Mutations in a nanobody designed against a Fulvivirga protein

The target was the co-chaperone DjlA N-terminal domain-containing protein from Fulvivirga.

Target sequence: MSDLIRNIKLEHFINLVSVAFADGFIEDVERECLEERAIELGLLPEQIMSVMANIENLEFIVPELSEAKEEQLADVVFMSMVDGNIEEKEYLLCLNIAERLELKKSDLDEVIALTKRLWSRNN

Starting nanobody, numbered sequentially along the chain: ELQLVESGGGLVQAGGSLTVSCAASGDTFSNYAMGWSRQAPGKERELVAEIDTDGGTNYADTVKGRFTISRDNAKNTLYLQMNSLKPEDTAMYYCAAARLSDSRISRHWGQGTQVTVSG

Here is the predicted structure of the unmutated complex.
């Protein structure tokens, strides 16, 4: 079933939740980000509830398309940012995720720099 | 979704000039920060120039003084004027767009236009 039916949106969300839960807790800011992203992805409430109910067993699923990899990394960076900044612990997590997505450190640093610039303009 | 299509690339002699353009559609162009990146064979993609929603610009040191980025929000078009071209400027030039929403950063790339500078 999973090999024949690809729900890129659901896989994307599963990846975000698994990253947010990496240290065993989801902060309120991350939860709000995840909820908003799930709505934008078009997920049904029952899909969201199923992912959260299975949170301890989620597998990170590497997307096939380059655009999906970049979108995934950008969402992880955004979720990891606090007041326009990324702490060292979160940076190392983002770097690990970039590596798993087959992206380079330079790709991560570019996304972080871009997000910081856009953040400062909106705030 | 925002769509980006580059045009205007081609073959030009060293010391010459060329303008590349990027047409945007499918979303509100004026909400996006825009930029040009380039990639030469065997090299990593590098930022060339960027222009924010208010018209503020930034350039890579390697092109400063020679390249000018501009945008026309009425025509949904981004431009890069390239003067005093060097063989080292040979690359695929990509249009990029980005904006921050309440929940994420959106990034969009065009397919690129080839610029080749012959010595």
């Amino acid at each position: 079933m999973s090999d024949l039916i690809r729900n890129i949106k659901l896989e994307h969300f599963i990846n975000l939740v698994s990253v947010a839960f990496a240290d065993g807790f989801i902060e309120d800011v991350e939860r709000e980000c995840l909820e908003e992203r799930a709505i934008e992805l078009g997920l049904l409430p029952e899909q969201i509830m199923s992912v959260m109910a299975n949170i301890e067993n989620l597998e990170f699923i590497v997307p096939e398309l380059s655009e999906a990899k970049e979108e995934q990394l950008a969402d992880v960076v955004f979720m990891s940012m606090v007041d326009g900044n990324i702490e060292e612990k979160e940076y190392l997590l983002c770097l690990n995720i970039a590596e798993r997505l087959e992206l380079k450190k330079s790709d991560l640093d570019e996304v972080i720099a871009l997000t910081k610039r856009l953040w400062s303009r909106n705030n | 979704e925002l769509q980006l299509v580059e045009s205007g690339g081609g073959l030009v002699q060293a010391g010459g000039s060329l303008t590349v353009s990027c047409a945007a559609s499918g979303d509100t162009f004026s909400n996006y920060a825009m930029g040009w990146s380039r990639q030469a064979p065997g090299k990593e993609r590098e930022l060339v120039a960027e222009i924010d929603t208010d018209g503020g610009t930034n350039y890579a040191d390697t092109v400063k003084g020679r390249f000018t980025i501009s945008r026309d929000n009425a025509k949904n078009t981004l431009y890069l004027q390239m003067n005093s071209l060097k063989p080292e400027d040979t690359a695929m030039y990509y249009c990029a767009a980005a904006r921050l929403s309440d929940s994420r950063i959106s990034r969009h790339w065009g397919q690129g236009t080839q610029v080749t500078v012959s010595g």

All structures and changes in binding were computed predictions, and none was measured in a laboratory.

The first candidate changed Ser101 to His in the binder's CDR3 loop, and the predicted effect was strongly negative against the starting design, which remained the reference (the best design so far). Serine had only grazed the target's Glu40 and Phe78. Histidine gave no reliable model of the complex, perhaps because its ring lacked room.

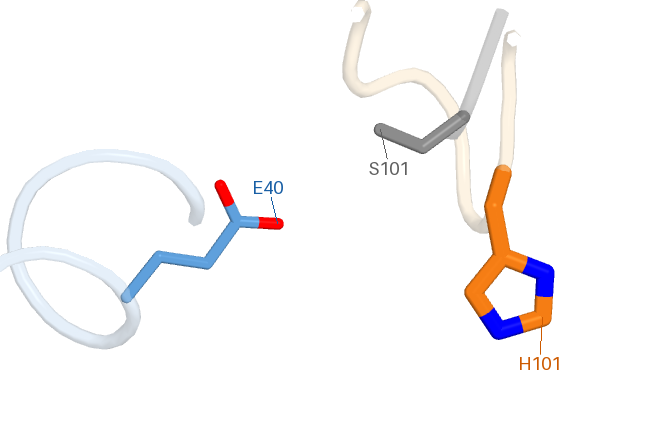
Ser101 to His, overlaid on the reference pose near target Glu40, with the old side chain gray, the new one orange and the target blue. Only one of the repeated predictions is pictured each time, with dashes for its possible hydrogen bonds; some don't hold up in repeat predictions, and the text doesn't count them.

Asp52 to Trp in CDR2, together with Arg107 to Tyr in CDR3, had a negative predicted effect. Asp52 had formed a salt bridge with target Arg121, and Arg107 another with target Glu110. The candidate could not be placed with confidence. Removing complementary charges was a plausible cause, though neither mutation could be blamed alone.

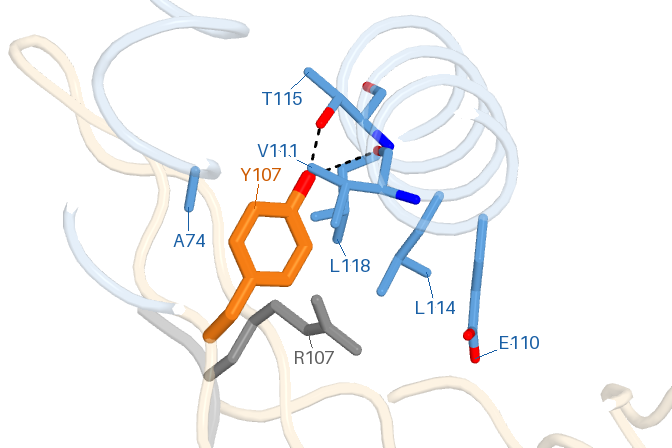
Arg107 to Tyr, with target Glu110, Val111 and Leu114.

For Leu100 to His in CDR3, the predicted effect was strongly negative. Leucine had rested against the target's Phe78, Leu118, Trp119 and Asn122. No dependable complex emerged with histidine, whose polar ring probably suited this largely hydrophobic patch poorly.

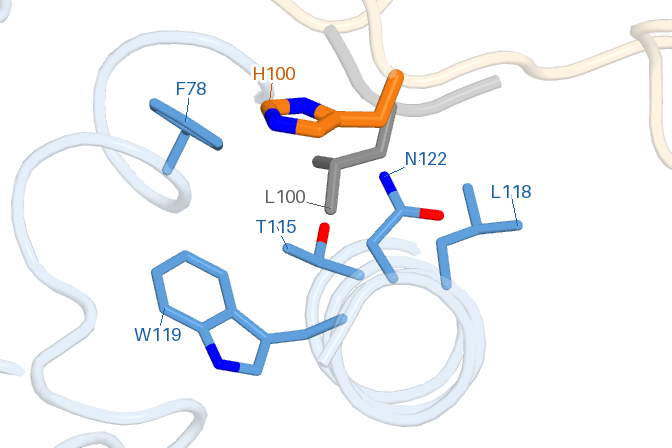
Leu100 to His, overlaid on the reference pose with target Phe78, Leu118 and Trp119.

Changing Ser101 to Tyr also had a strongly negative predicted effect. The light contact with target Glu40 and Phe78 gave way to an uncertain pose. Both tyrosine and histidine are much larger than serine, which suggested that this part of the loop had little spare space.

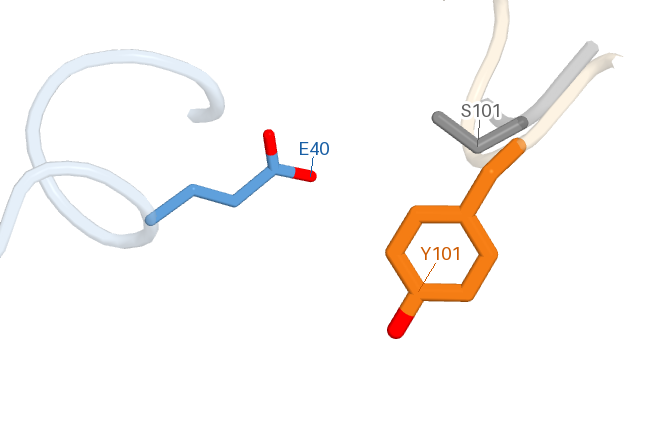
Ser101 to Tyr, overlaid on the reference pose near target Glu40.

Arg104 to Tyr in CDR3 was strongly negative in the prediction. Arginine had lain against target Arg37, so removing a like charge might have seemed helpful, yet the candidate had no reliable placement. The arginine may have been useful because the surrounding target surface is acidic.

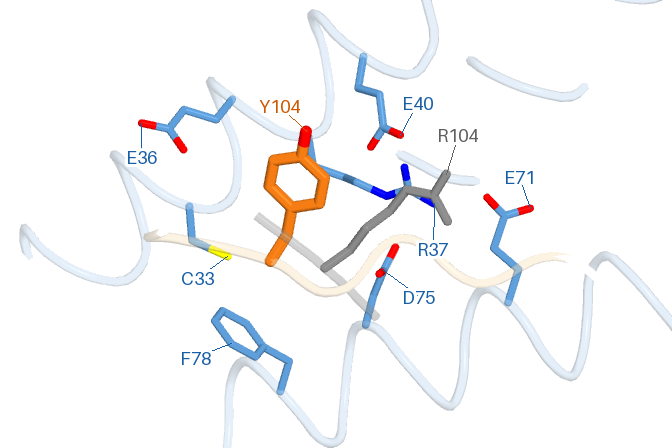
Arg104 to Tyr, with target Arg37, Glu40, Glu71 and Asp75.

With Ser103 to Asn in CDR3, the predicted effect was again strongly negative. Serine had sat against target Glu36 and hydrogen-bonded to target Glu40. Asparagine can also form hydrogen bonds, but it yielded no trustworthy complex, so the short reach of serine may have mattered.

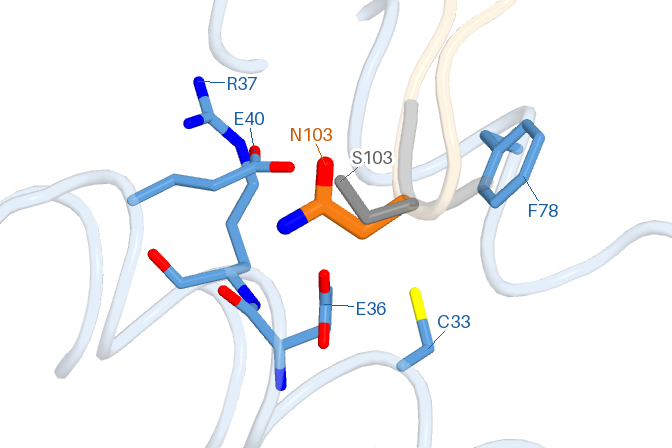
Ser103 to Asn, overlaid on the reference pose with target Glu36 and Glu40.

Ala98 to Trp, at the base of CDR3, produced a large negative predicted effect. Alanine's methyl group had touched target Leu114. The pose became uncertain with tryptophan, probably because an indole ring could not fit where a methyl had.

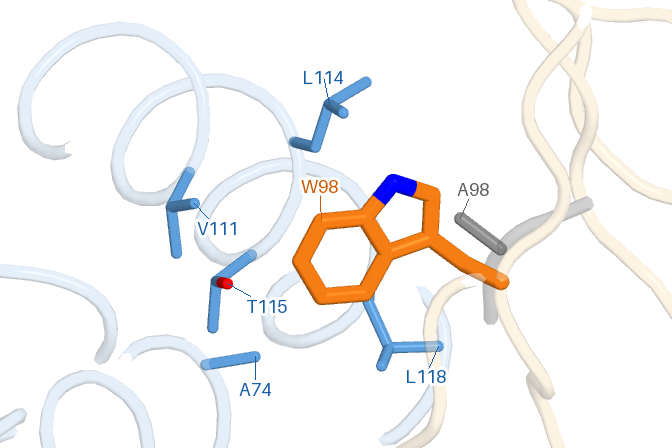
Ala98 to Trp, with target Val111, Leu114 and Leu118.

Two CDR2 mutations, Glu50 to Leu and Thr53 to Tyr, were jointly predicted to be strongly negative. Glu50 had made a salt bridge with target Arg117, while Thr53 had only brushed target Arg121. Losing the charge pair was a likely cost, but the complex was unreliable and tyrosine's share remained unknown.

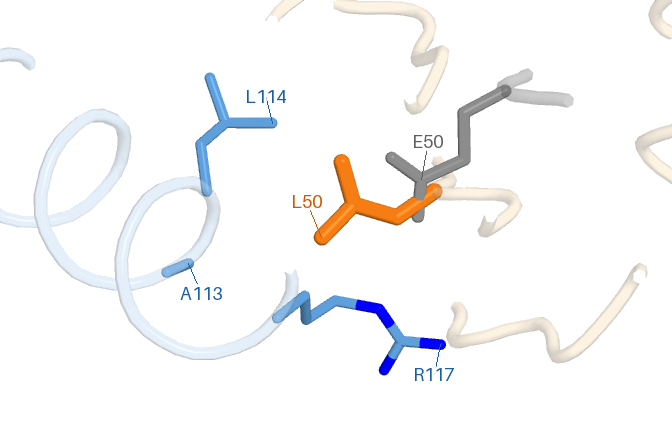
Glu50 to Leu, with target Ala113, Leu114 and Arg117.

Asn58 to Leu in CDR2, together with Asp102 to Pro in CDR3, had a strongly positive predicted effect. Asn58 had lacked a steady partner, whereas leucine leaned on target Arg117. Proline kept a faint contact with target Phe78 and added one with target Glu36, while binder Leu100 lost target Asn122. Leucine may have covered the arginine's hydrocarbon stem, and proline may have stiffened the loop or helped by removing a negative charge near acidic residues. Both mutations were carried forward in the new reference.

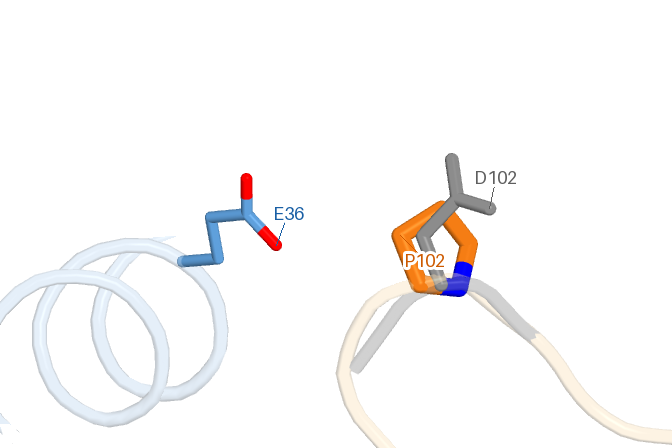
Asp102 to Pro, with target Glu36.

On this background, Arg104 to Tyr gave a negative predicted effect. The reference arginine formed salt bridges with target Glu71 and Asp75 despite neighbouring target Arg37. Tyrosine lost both bridges, lay against target Arg37 and Glu40, and hydrogen-bonded to the latter. Binder Ser103 lost its own bond to that glutamate, and Leu100 regained target Asn122. The new contacts apparently did not repay the lost ones.

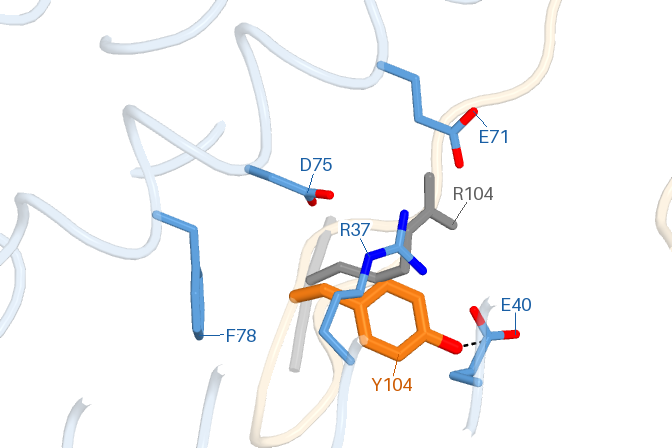
Arg104 to Tyr, with target Arg37, Glu40, Glu71, Asp75 and Phe78.

Combining Ala33 to Arg in CDR1 with Glu50 to Gln was strongly negative in the prediction and left no dependable pose. Alanine had skimmed target Leu118 and Arg121, and glutamate had paired with target Arg117. Adding a positive charge while removing a negative one probably made the binder a poorer match for these arginines.

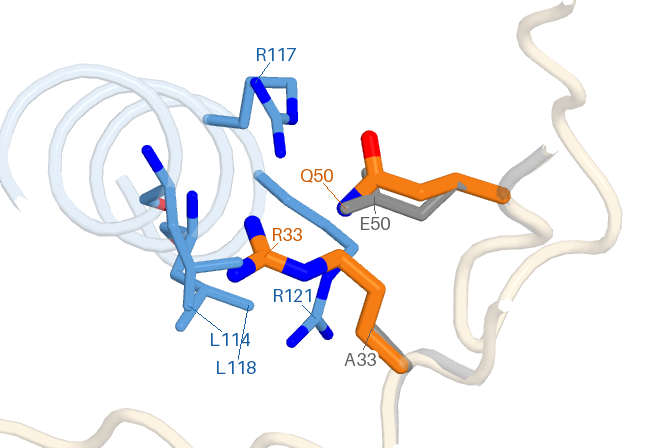
Ala33 to Arg and Glu50 to Gln, overlaid on the reference pose with target Arg117, Leu118 and Arg121.

The next candidate carried Ala98 to Leu and Ser103 to Arg, and its predicted effect was strongly negative. Alanine had touched target Leu114, and serine had hydrogen-bonded to target Glu40. The new complex could not be modelled with confidence. Both positions had already fared poorly with larger side chains, so crowding at either was plausible.

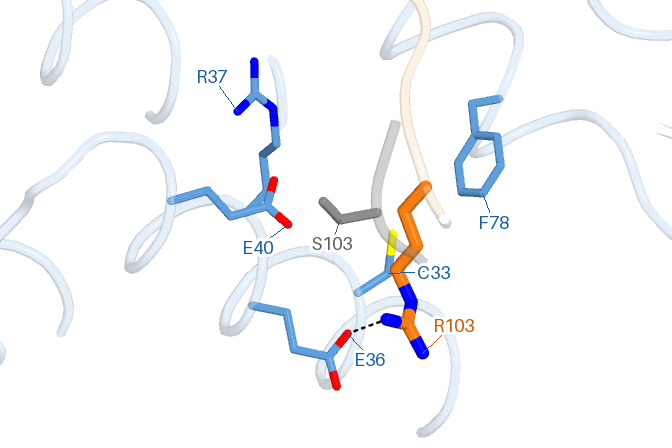
Ser103 to Arg, with target Glu36, Arg37 and Glu40.

For Leu58 to Val, the predicted effect was negative. Leucine had reached target Arg117, but the shorter valine held no steady contact. This supported a role for leucine's length, without showing how much Pro102 had contributed earlier.

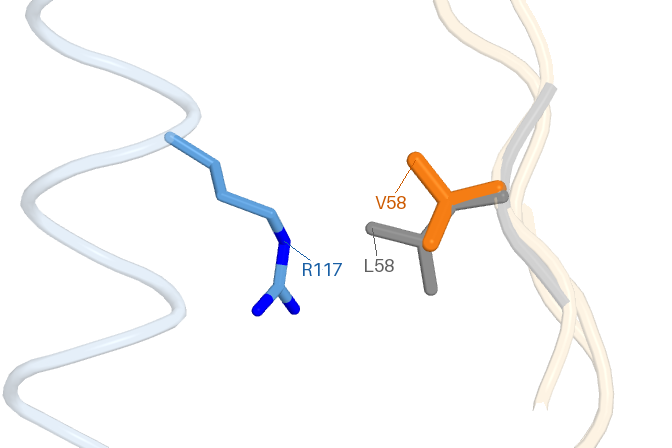
Leu58 to Val, with target Arg117.

Changing Ile105 to Leu in CDR3 had a positive predicted effect, and this candidate became the reference. Isoleucine had touched target Leu114, Thr115 and Leu118, whereas leucine retained only Leu114. The contacts did not explain the gain, although moving the side-chain branch away from the backbone may have eased the fit.

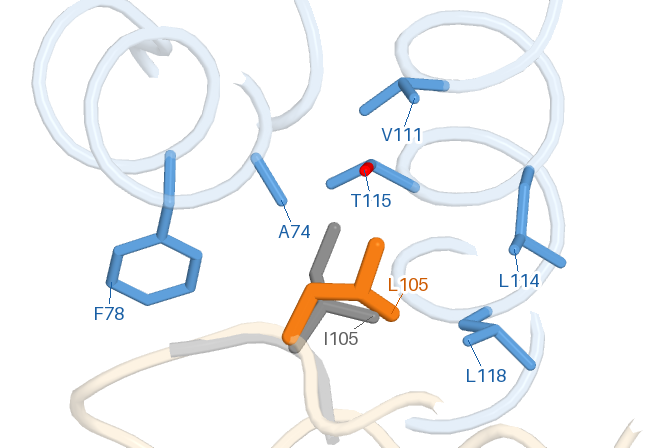
Ile105 to Leu, with target Leu114, Thr115 and Leu118.

Leu58 to Tyr with Ala98 to Ile produced a large negative predicted effect. Tyrosine stayed against target Arg117, and isoleucine reached target Leu118 as well as Leu114. Binder Leu100, Arg104 and Leu105 also gained contacts with target Asn122, Asp75 and Thr115, respectively. These additions left the decline unexplained. Crowding at position 98 would fit the earlier tryptophan result, but the two mutations were not separated.

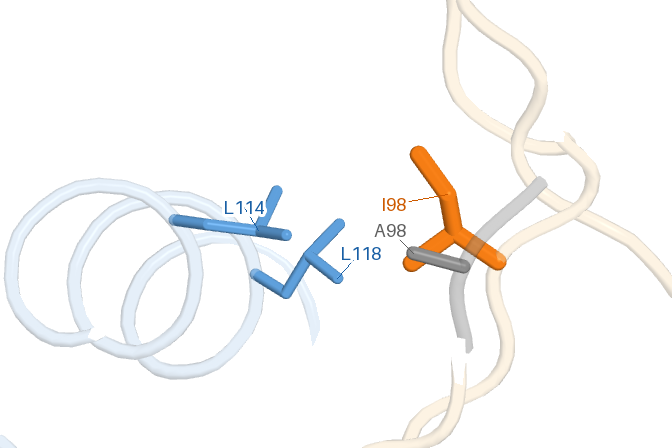
Ala98 to Ile, with target Leu114 and Leu118.

When Ser101 to Lys was paired with Arg107 to Met, the predicted effect was strongly negative. Serine had lightly touched target Glu40 and Phe78, while arginine had bridged to target Glu110 and rested on target Leu114. No reliable complex remained. Extra bulk at 101, the lost charge at 107, or both could have been responsible.

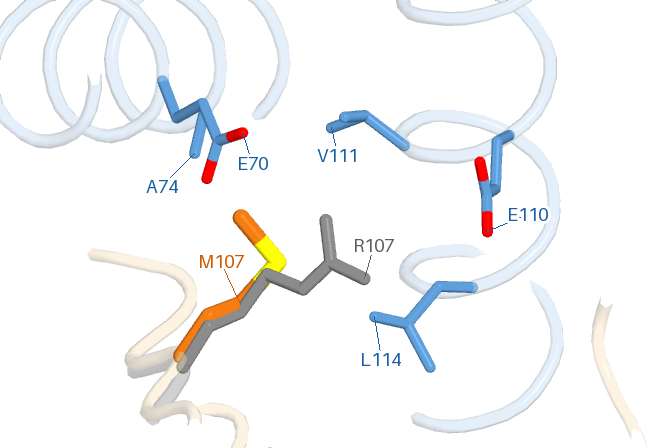
Arg107 to Met, with target Glu110, Val111 and Leu114.

Glu50 to Pro was predicted to be strongly negative. Proline still touched target Arg117 but could not form the salt bridge. Binder Glu44 and Arg107 also lost their bridges to target Lys104 and Glu110, while binder Arg45 gained bridges to target Asp107 and Glu110. Such scattered changes suggested a shifted interface, caused by the missing charge or by proline distorting the backbone.

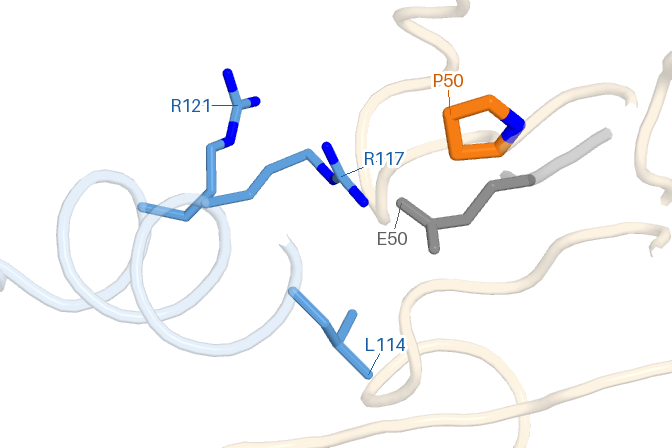
Glu50 to Pro, with target Leu114, Arg117 and Arg121.

Ser106 to Val in the binder's CDR3 had a positive predicted effect, and the mutation was kept. Neither serine nor valine touched the target consistently, so the contacts offered no explanation. Valine's branched side chain may have helped hold the loop in a suitable shape.

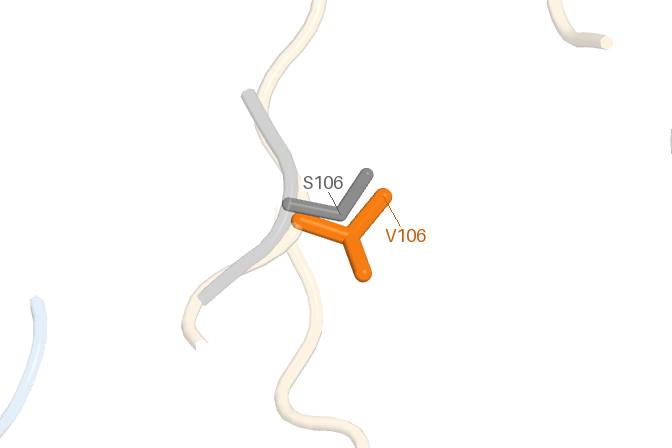
Ser106 to Val, with no target residue near enough to be shown.

This candidate was the best overall. It carried Asn58 to Leu, Asp102 to Pro, Ile105 to Leu and Ser106 to Val. Their combined predicted effect was strongly positive against the starting design, and the interface was modelled with confidence.

Final nanobody sequence: ELQLVESGGGLVQAGGSLTVSCAASGDTFSNYAMGWSRQAPGKERELVAEIDTDGGTLYADTVKGRFTISRDNAKNTLYLQMNSLKPEDTAMYYCAAARLSPSRLVRHWGQGTQVTVSG

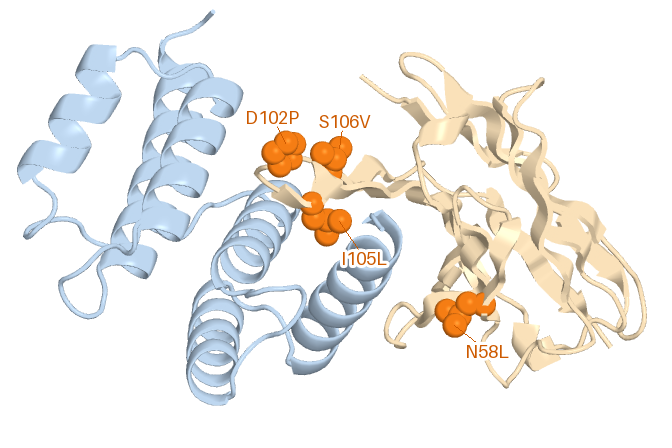
The whole final complex, with the target pale blue, the binder pale orange and the side chains that differ from the start as orange spheres.

Against this target, the predictions favored a hydrophobic centre surrounded by complementary charges. In CDR3, Leu100 covered target Phe78, Leu118 and Trp119, while Ala98 and Leu105 met target Leu114. Around them, binder Glu44, Glu50 and Asp52 faced target Lys104, Arg117 and Arg121, and binder Arg104 and Arg107 paired with target Glu40 and Glu110. The predictions also favored small residues at binder positions 98, 101 and 103, with Ser103 hydrogen-bonding to target Glu40, as well as leucine at 58 alongside proline at 102, and valine at 106. They weighed against enlarging the small residues, putting a polar ring at 100, or giving up the charges at 50, 104 and 107, although Arg107 was only ever changed together with another residue.